Interviewer: The target is an acyl-CoA thioesterase from Bacillales, possibly a single domain of it: MENYRFPSDSKIVSTDQVLINDLNNYNTLFGGVLMKKIDNNATLSARRHARVKECVTASTDSVEFLYPITQSDSVCIESYVVYTGEKSMEIFCKVISEDMITAERKIAAVAFLTFV

The starting design is a 75-residue minibinder: QMSALARNMLRLLKRIAAGQAKEPPGSDPLSRADNRQLARLVREQPELTPEQKRVLIRFFLGPDEADEETVDRFM

Modelled complex:
């Protein structure tokens, strides 16, 4: 039986392809679509850590968009809990793009989120 | 006036210094390579002091690769 209370148990990884209908006029992934993916991934990290507690996003504290994500990329989101307070959790999230043609991987974004 | 990346890194640093944050163990080779990219981004942030960079770089490199020689070379 796995111990779900260890910090490694909060790590959630998702990988998606980039769809044409998710691109803006510059052929990059809509920031809003990426924000939704980030929030979904971080919510799962918080729920896994709290073990069935309902969690709500209290804030998206900061998101740094470092590189655009294009149709030739896959998007991988990795998040985990980095701090547990008495009534809150803080989640660190990294977004990795992989160019499926060249195999180049980049940190496309990083984020901090707070859940209560 | 500080970049959001630098703010994120300082916030992470606060949690590391309090002994609260730890990179998940057992990262695969791709995750380790991605974390080395993060460490490079940290190294290039002018808003962080050398001491702050060392702590963050050690965190992202992880305990298996974060001896002082490796961190010194990375800096």
């Amino acid at each position: 039986m796995e111990n779900y209370r260890f910090p490694s148990d909060s790590k959630i990884v998702s990988t998606d392809q980039v769809l044409i209908n998710d691109l803006n006029n510059y052929n990059t992934l809509f920031g809003g679509v990426l924000m939704k993916k980030i929030d979904n991934n971080a919510t799962l990290s918080a729920r896994r850590h709290a073990r069935v507690k309902e969690c709500v996003t209290a804030s998206t504290d900061s998101v740094e968009f470092l590189y655009p994500i294009t149709q030739s990329d896959s998007v991988c989101i990795e998040s985990y809990v980095v701090y547990t307070g008495e009534k809150s959790m803080e989640i660190f999230c990294k977004v990795i793009s992989e160019d499926m043609i060249t195999a180049e991987r980049k940190i496309a974004a990083v984020a901090f989120l707070t859940f209560v | 006036q500080m970049s959001a990346l630098a703010r994120n890194m300082l916030r992470l640093l606060k949690r590391i210094a309090a002994g609260q944050a730890k990179e998940p163990p057992g990262s695969d080779p791709l995750s380790r390579a991605d974390n080395r990219q993060l460490a490079r981004l940290v190294r290039e942030q002018p808003e962080l002091t050398p001491e702050q960079k060392r702590v963050l770089i050690r965190f992202f490199l992880g305990p298996d690769e974060a001896d002082e020689e490796t961190v010194d070379r990375f800096m």

How does it sit on the target?

Designer: All structures and outcomes here are computed predictions, and none is a measurement. The binder lies mainly across the target's strands. Its first helix covers target Phe112 and Phe92, with binder Arg11 and Arg15 forming salt bridges to the acidic patch of target Asp61 and Glu90. A loop runs past target Tyr83, Val82 and Tyr80. The second helix meets target Lys94, Arg105 and Ile107, and Phe60 of the third helix rests on target Phe92.

Interviewer: The first trial puts aspartate in place of Glu23 in the binder's loop. What happens?

Designer: That edit is expected to help. Glu23 hydrogen-bonds to target Tyr80, but also lies near the negative charge of target Glu78. The shorter aspartate makes no lasting contact, while binder Lys22 gains a backbone hydrogen bond with target Val82. Less repulsion and a better-seated loop may outweigh the lost contacts, including some along the first helix. This becomes the parent sequence, the basis for further edits and comparisons.

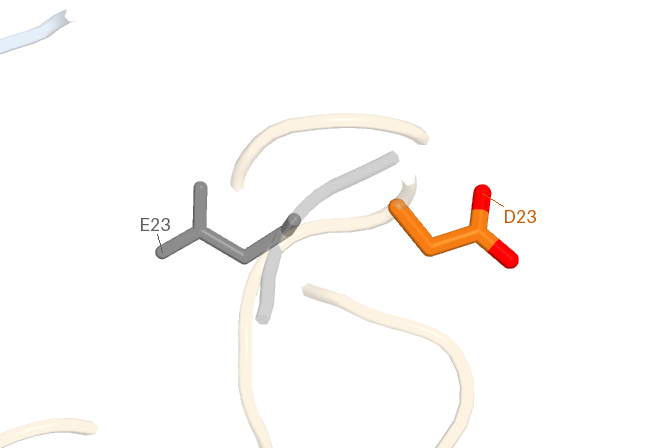
Aspartate in place of Glu23, with the old binder laid onto the new pose and no target residue near enough to draw; close-ups show old side chains gray, new ones orange and target residues blue. Here and below, any dashes link polar atoms that lie close in one sampled model; only those that persist from model to model count as bonds in the text.

Interviewer: What about isoleucine in place of Arg15, serine in place of Lys22 and tyrosine in place of Leu41?

Designer: Together they are expected to hurt badly. Ile15 packs on target Val82, Tyr83 and Phe112 but cannot keep the salt bridge to Glu90. Ser22 trades the backbone pairing with target Val82 for a hydrogen bond to Val81's backbone. Tyr41 shifts from target Leu66 and Val110 to Tyr67 and Ile107. Any of these could contribute.

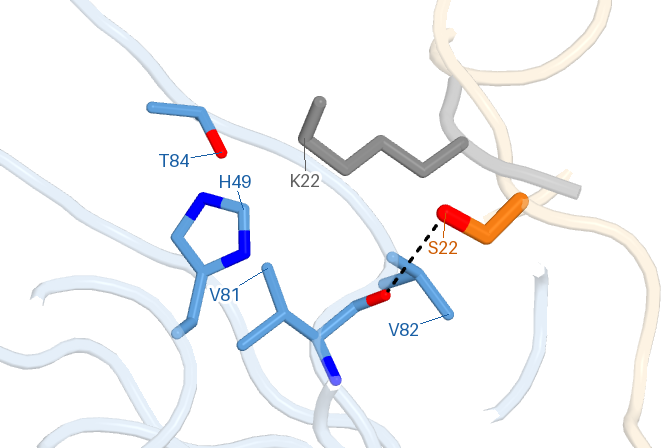
Serine in place of Lys22, with target His49, Val81, Val82 and Thr84.

Interviewer: And threonine in place of Pro25, in the loop?

Designer: It is expected to hurt. Proline touches target Ser8, Lys11 and Tyr80; threonine exchanges Tyr80 for Pro7, and binder Gly26 loses its backbone hydrogen bond to target Lys11. Proline's rigid ring may hold the loop against the surface.

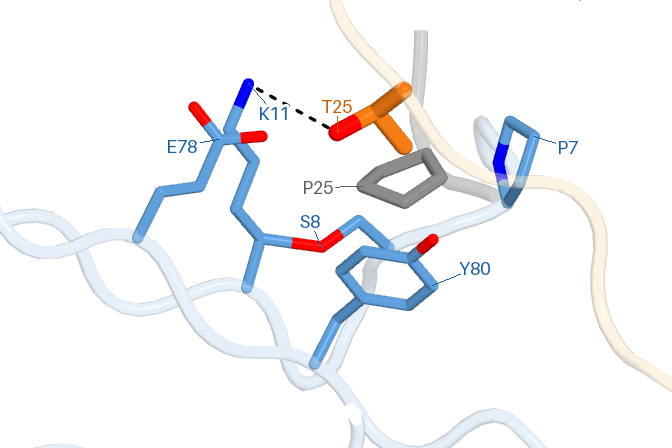
Threonine in place of Pro25, with target Pro7, Ser8, Lys11, Glu78 and Tyr80.

Interviewer: In the first helix, how does lysine in place of Leu5 fare?

Designer: Expect it to hurt severely. Leucine packs against target Glu64, so a positive charge might seem a natural partner, yet the variant has no reliably predicted placement. The position may need a nonpolar side chain, with target Val110 and Phe112 nearby.

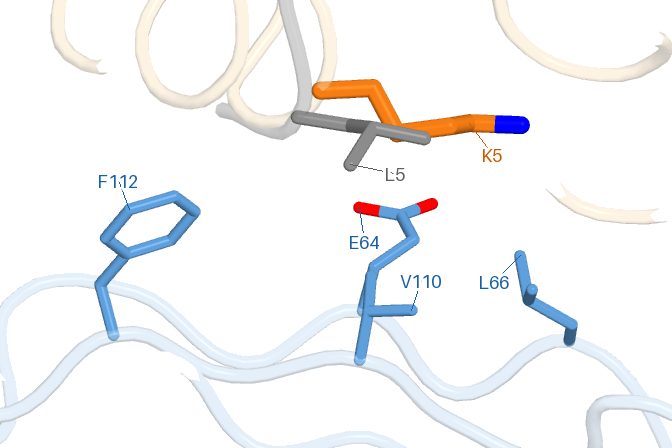
Lysine in place of Leu5, with target Glu64, Leu66, Val110 and Phe112.

Interviewer: Suppose the binder has tryptophan in place of Arg15.

Designer: That is expected to hurt a great deal. Tryptophan still packs on target Tyr83 and even hydrogen-bonds to Glu90, but a neutral ring cannot supply a salt bridge. Binder Phe59 also loses touch with target Val82.

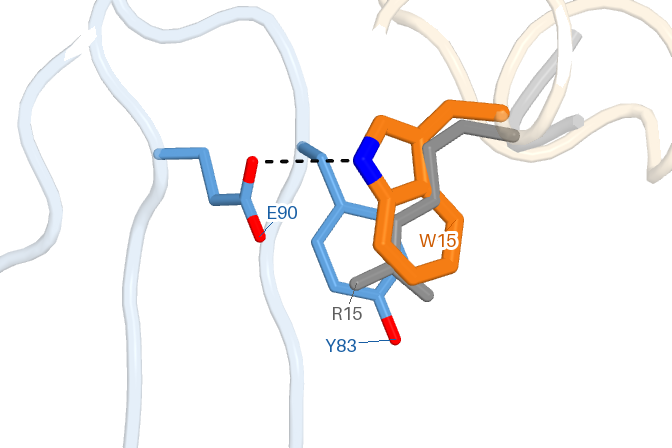
Tryptophan in place of Arg15, with target Tyr83 and Glu90.

Interviewer: And tyrosine in place of Arg15?

Designer: It too is expected to hurt heavily. Tyrosine spreads over target Val82, Tyr83, Glu90 and Phe112, while binder Lys22 loses its pairing with Val82. Isoleucine, tryptophan and tyrosine all give up the salt bridge, which suggests that charge matters more here than extra packing.

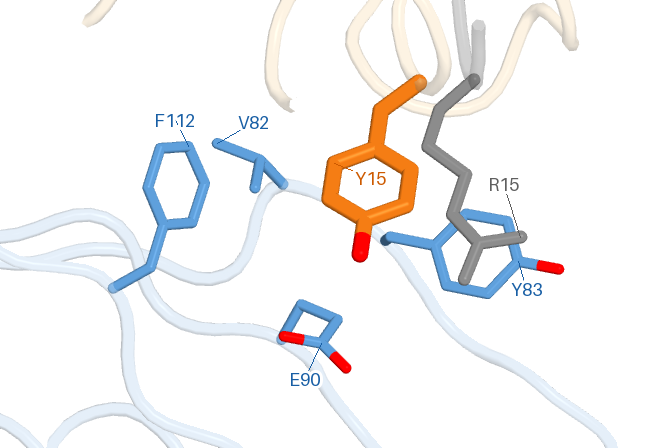
Tyrosine in place of Arg15, with target Val82, Tyr83, Glu90 and Phe112.

Interviewer: Another trial combines tyrosine in place of Gln20, glutamine in place of Leu30 and aspartate in place of Gln37. What follows?

Designer: The combination is expected to hurt badly. Binder positions 20 and 30 keep their partners, target Tyr83 and Arg105. But Gln37 hydrogen-bonds to the backbone of target Arg105 and Ile107, which the shorter aspartate only grazes. Binder Lys22 also leaves target Val82. The lost hydrogen bonds are a plausible cause, though no edit is isolated.

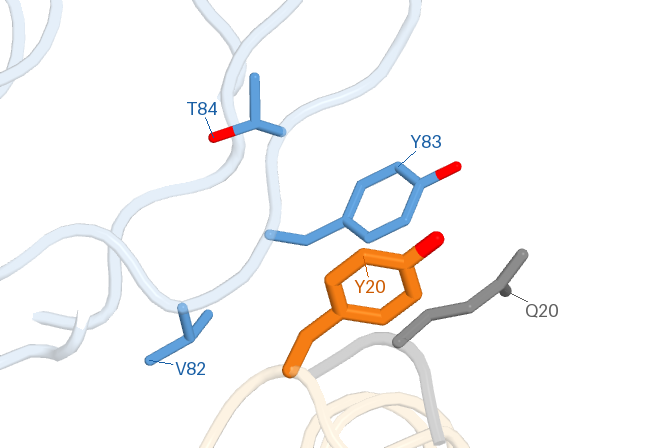
Tyrosine in place of Gln20, with target Val82, Tyr83 and Thr84.

Interviewer: What does tyrosine in place of Phe60 do in the third helix?

Designer: This edit is expected to hurt. Either ring packs on target Phe92, and binder Gly26 loses its hydrogen bond to target Lys11. The contacts explain little; perhaps the added hydroxyl is awkward in a nonpolar spot.

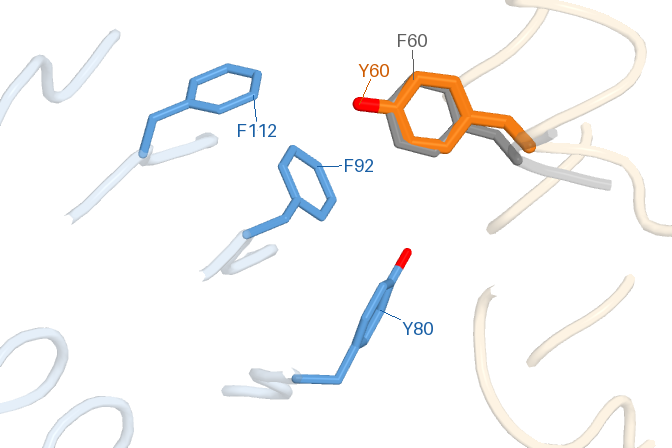
Tyrosine in place of Phe60, with target Tyr80, Phe92 and Phe112.

Interviewer: Now take aspartate in place of Asn8, tyrosine in place of Met9 and isoleucine in place of Leu30.

Designer: As a set, they are expected to help. Asp8 keeps asparagine's hydrogen bond to target Ser62 and adds one to its backbone, despite lying near the like charge of Asp61. Tyr9 packs on target Phe112, which methionine only brushes, and Ile30 stays on target Arg105. Binder Leu5 also gains target Val110 and Phe112. The first helix appears better seated, although the credit cannot be divided. All three edits join Asp23 in the parent sequence.

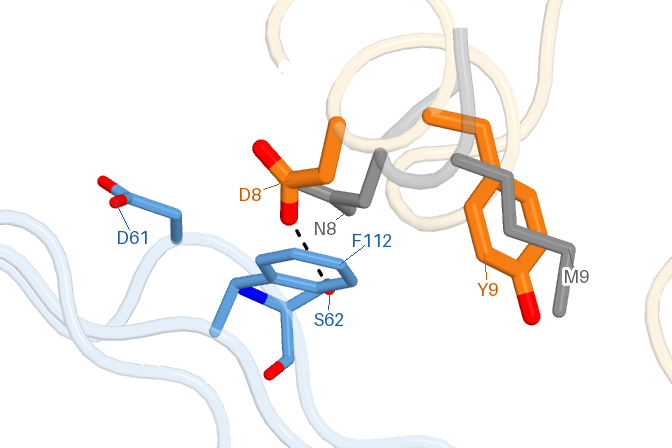
Aspartate in place of Asn8 and tyrosine in place of Met9, with target Asp61, Ser62 and Phe112.

Interviewer: From there, what about glutamate in place of Asp8, isoleucine in place of Pro24 and glutamate in place of Asn35?

Designer: They are expected to hurt severely. In the parent sequence, Asp8 bonds to target Ser62, Pro24 rests on target Tyr80, and Asn35 just skims target Lys94. The variant's position on the target is too uncertain to say what replaces these contacts.

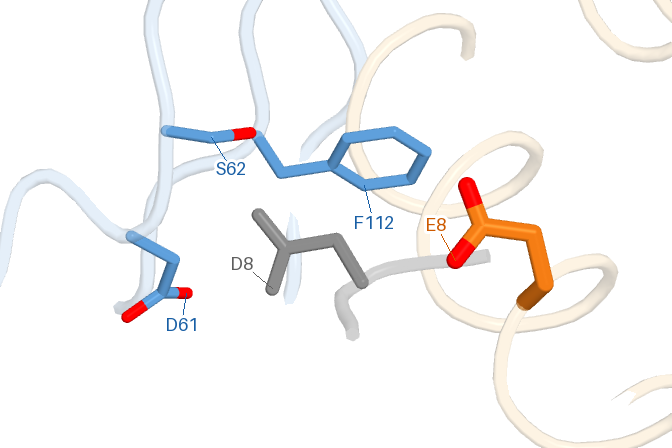
Glutamate in place of Asp8, with the variant laid onto the earlier design's pose beside target Asp61, Ser62 and Phe112.

Interviewer: And glutamate in place of Asp8 on its own?

Designer: Alone it is expected to hurt, though less than the triple edit. Glutamate still packs on target Asp61 and Phe112 and keeps the unfavorable charge pairing, but loses the hydrogen bonds to Ser62. Binder Leu12 also slips off Phe112. The longer side chain probably overshoots a site that aspartate fits.

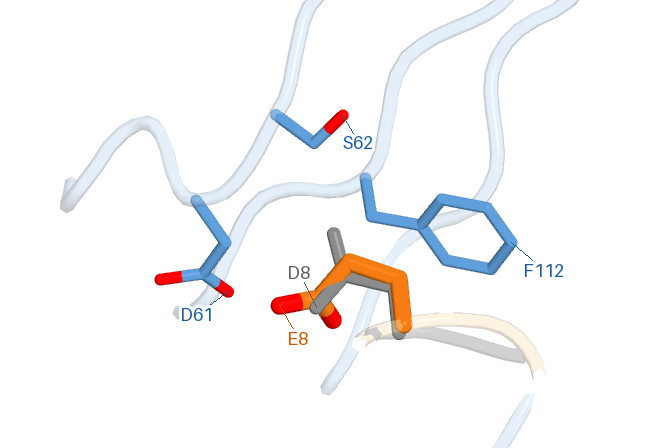
Glutamate in place of Asp8, with target Asp61, Ser62 and Phe112.

Interviewer: In the second helix, how does phenylalanine in place of Leu38 turn out?

Designer: It is expected to hurt greatly. Leucine nestles against target Phe92 and Ile107, whereas no dependable arrangement emerges with phenylalanine. Both are nonpolar, so the ring's size or shape is the likely difficulty.

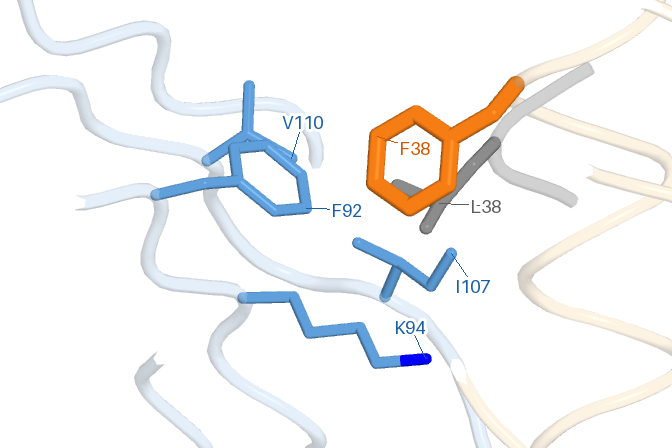
Phenylalanine in place of Leu38, with target Phe92, Lys94, Ile107 and Val110.

Interviewer: What of aspartate in place of Ile30, tyrosine in place of Asn35 and methionine in place of Phe59?

Designer: Expect that trio to hurt badly. Tyr35 gains packing on target Lys94, but Asp30 hardly reaches target Arg105 despite its opposite charge. Met59 only grazes target Val82, where phenylalanine packs, and binder Lys22 loses a backbone hydrogen bond to target Tyr80. The losses seem to outweigh the gain.

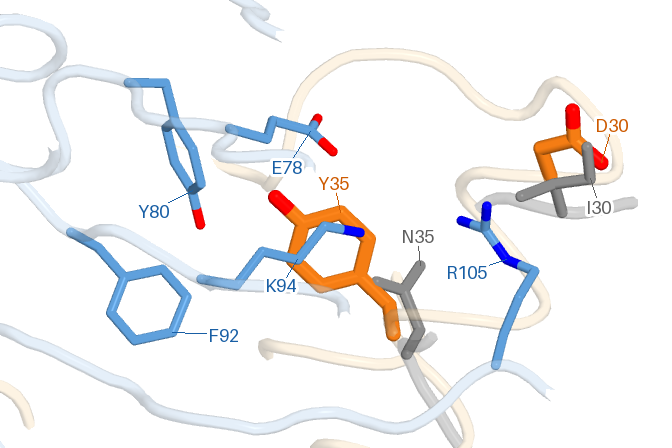
Tyrosine in place of Asn35 and aspartate in place of Ile30, with target Glu78, Tyr80, Phe92, Lys94 and Arg105.

Interviewer: Back in the loop, what about tyrosine in place of Pro24?

Designer: That is expected to hurt a lot. Proline lies against the ring of target Tyr80, while tyrosine finds no stable partner. Farther away, binder Leu5 loses target Glu64 and Val110, so changing this proline may shift the whole binder.

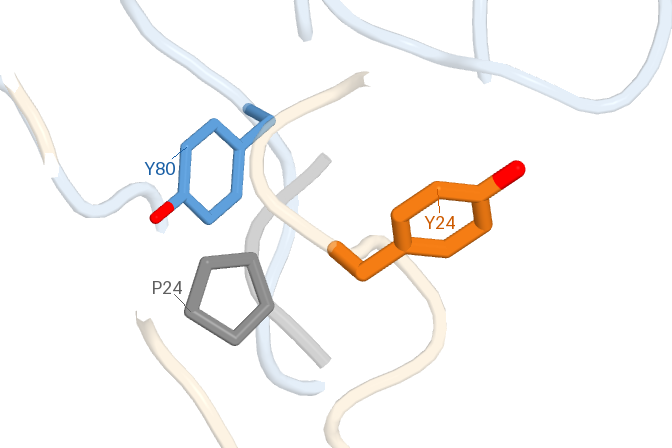
Tyrosine in place of Pro24, with target Tyr80.

Interviewer: How does the first helix take alanine in place of Leu12?

Designer: The edit is expected to hurt considerably. Leucine packs on target Phe112, and alanine seems too short to reach it. Binder Leu5 loses Phe112 too, and binder Ala4 leaves target Ser62, suggesting that Leu12 helps seat the helix.

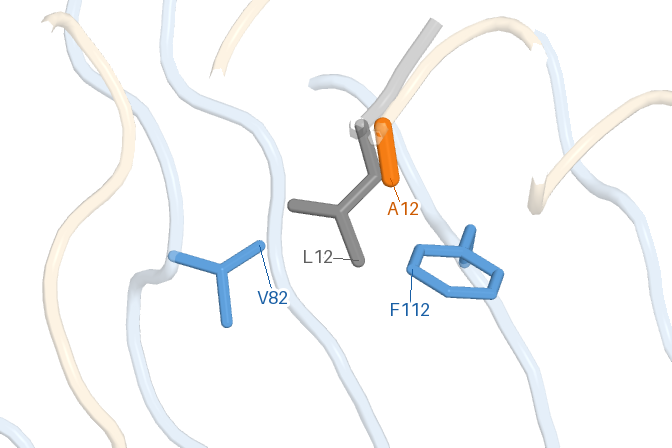
Alanine in place of Leu12, with target Val82 and Phe112.

Interviewer: And tryptophan in place of Leu12, with methionine in place of Leu41 and leucine in place of Phe59?

Designer: These are expected to hurt severely. The original side chains pack on target Phe112, on Leu66 and Val110, and on Val82, respectively. The variant cannot be placed with confidence. Tryptophan may crowd the interface, but the other edits could also be responsible.

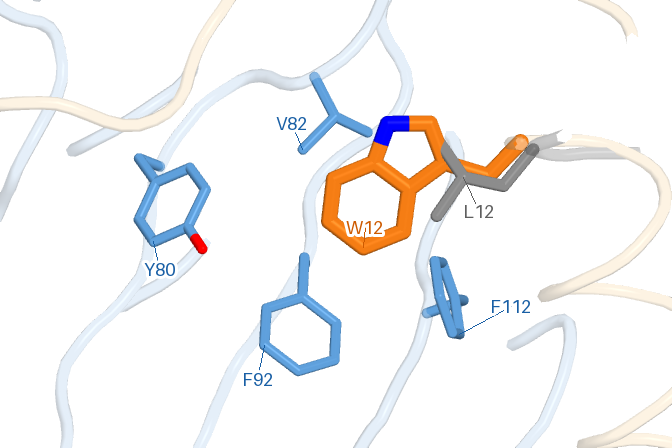
Tryptophan in place of Leu12, with target Tyr80, Val82, Phe92 and Phe112.

Interviewer: What about lysine in place of Leu12?

Designer: Lysine is expected to hurt just as broadly, by a large margin, and leaves the predicted complex uncertain. It would put a charge where leucine meets target Phe112. Alongside alanine and tryptophan, this suggests a need for a medium-sized nonpolar side chain.

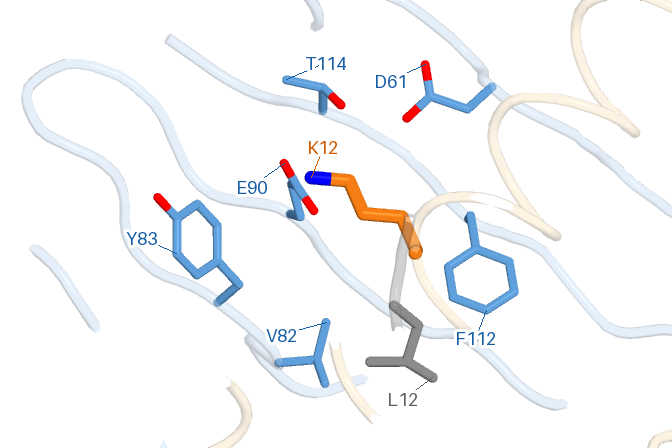
Lysine in place of Leu12, with the variant laid onto the earlier design's pose beside target Asp61, Val82, Tyr83, Glu90, Phe112 and Thr114.

Interviewer: Consider asparagine in place of Asp8, serine in place of Gln20 and glutamate in place of Asp23.

Designer: This set is expected to hurt badly. Asn8 removes the like-charge pairing with target Asp61 and still bonds to Ser62, but no longer to its backbone. Binder Leu5 and Tyr9 lose target Phe112. Ser20 stays on target Tyr83, and Glu23 only brushes target Pro7. The result fits a preference for both aspartates, without separating their effects from that of Ser20.

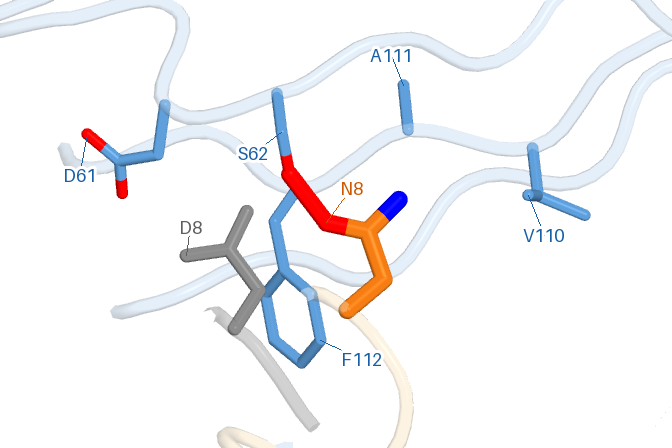
Asparagine in place of Asp8, with target Asp61, Ser62, Val110, Ala111 and Phe112.

Interviewer: Which design comes out best overall?

Designer: The parent sequence carrying Asp8, Tyr9, Asp23 and Ile30. It is predicted to be far better than the start, with a confidently modelled interface.

Its sequence is: QMSALARDYLRLLKRIAAGQAKDPPGSDPISRADNRQLARLVREQPELTPEQKRVLIRFFLGPDEADEETVDRFM

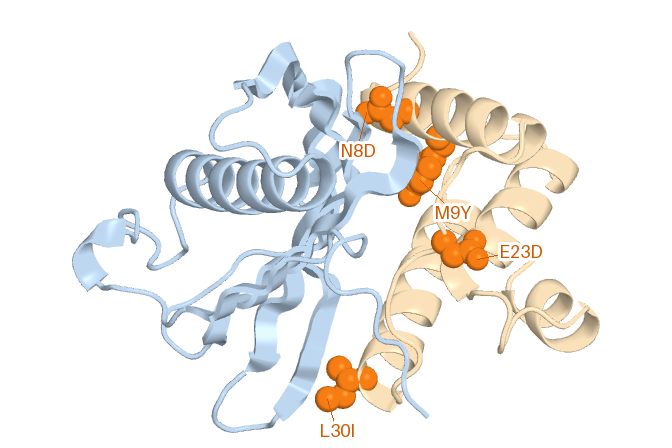
The whole final complex, with the target pale blue, the binder pale orange and side chains that differ from the start as orange spheres.

Interviewer: So what does this target want from a binder?

Designer: The predictions favor close-fitting nonpolar cover for its strands: binder Leu5, Tyr9 and Leu12 on target Phe112, Leu38 and Phe60 on target Phe92, and the loop's Pro24 and Pro25 on target Tyr80. Binder Leu41 and Phe59 add packing, though neither is changed alone.

Around that, they favor arginine at binder position 15 for target Glu90, with Arg11 also bridging to the acidic patch. Short aspartates suit position 8, beside target Ser62, and position 23, clear of target Glu78. Hydrogen bonds from binder Lys22 and Gln37 to the target's backbone appear worth keeping.

They disfavor lysine at binder positions 5 and 12, shrinking Leu12, enlarging Leu38 or Phe60, lengthening Asp8, replacing either of those prolines, and trading Arg15's salt bridge for more packing.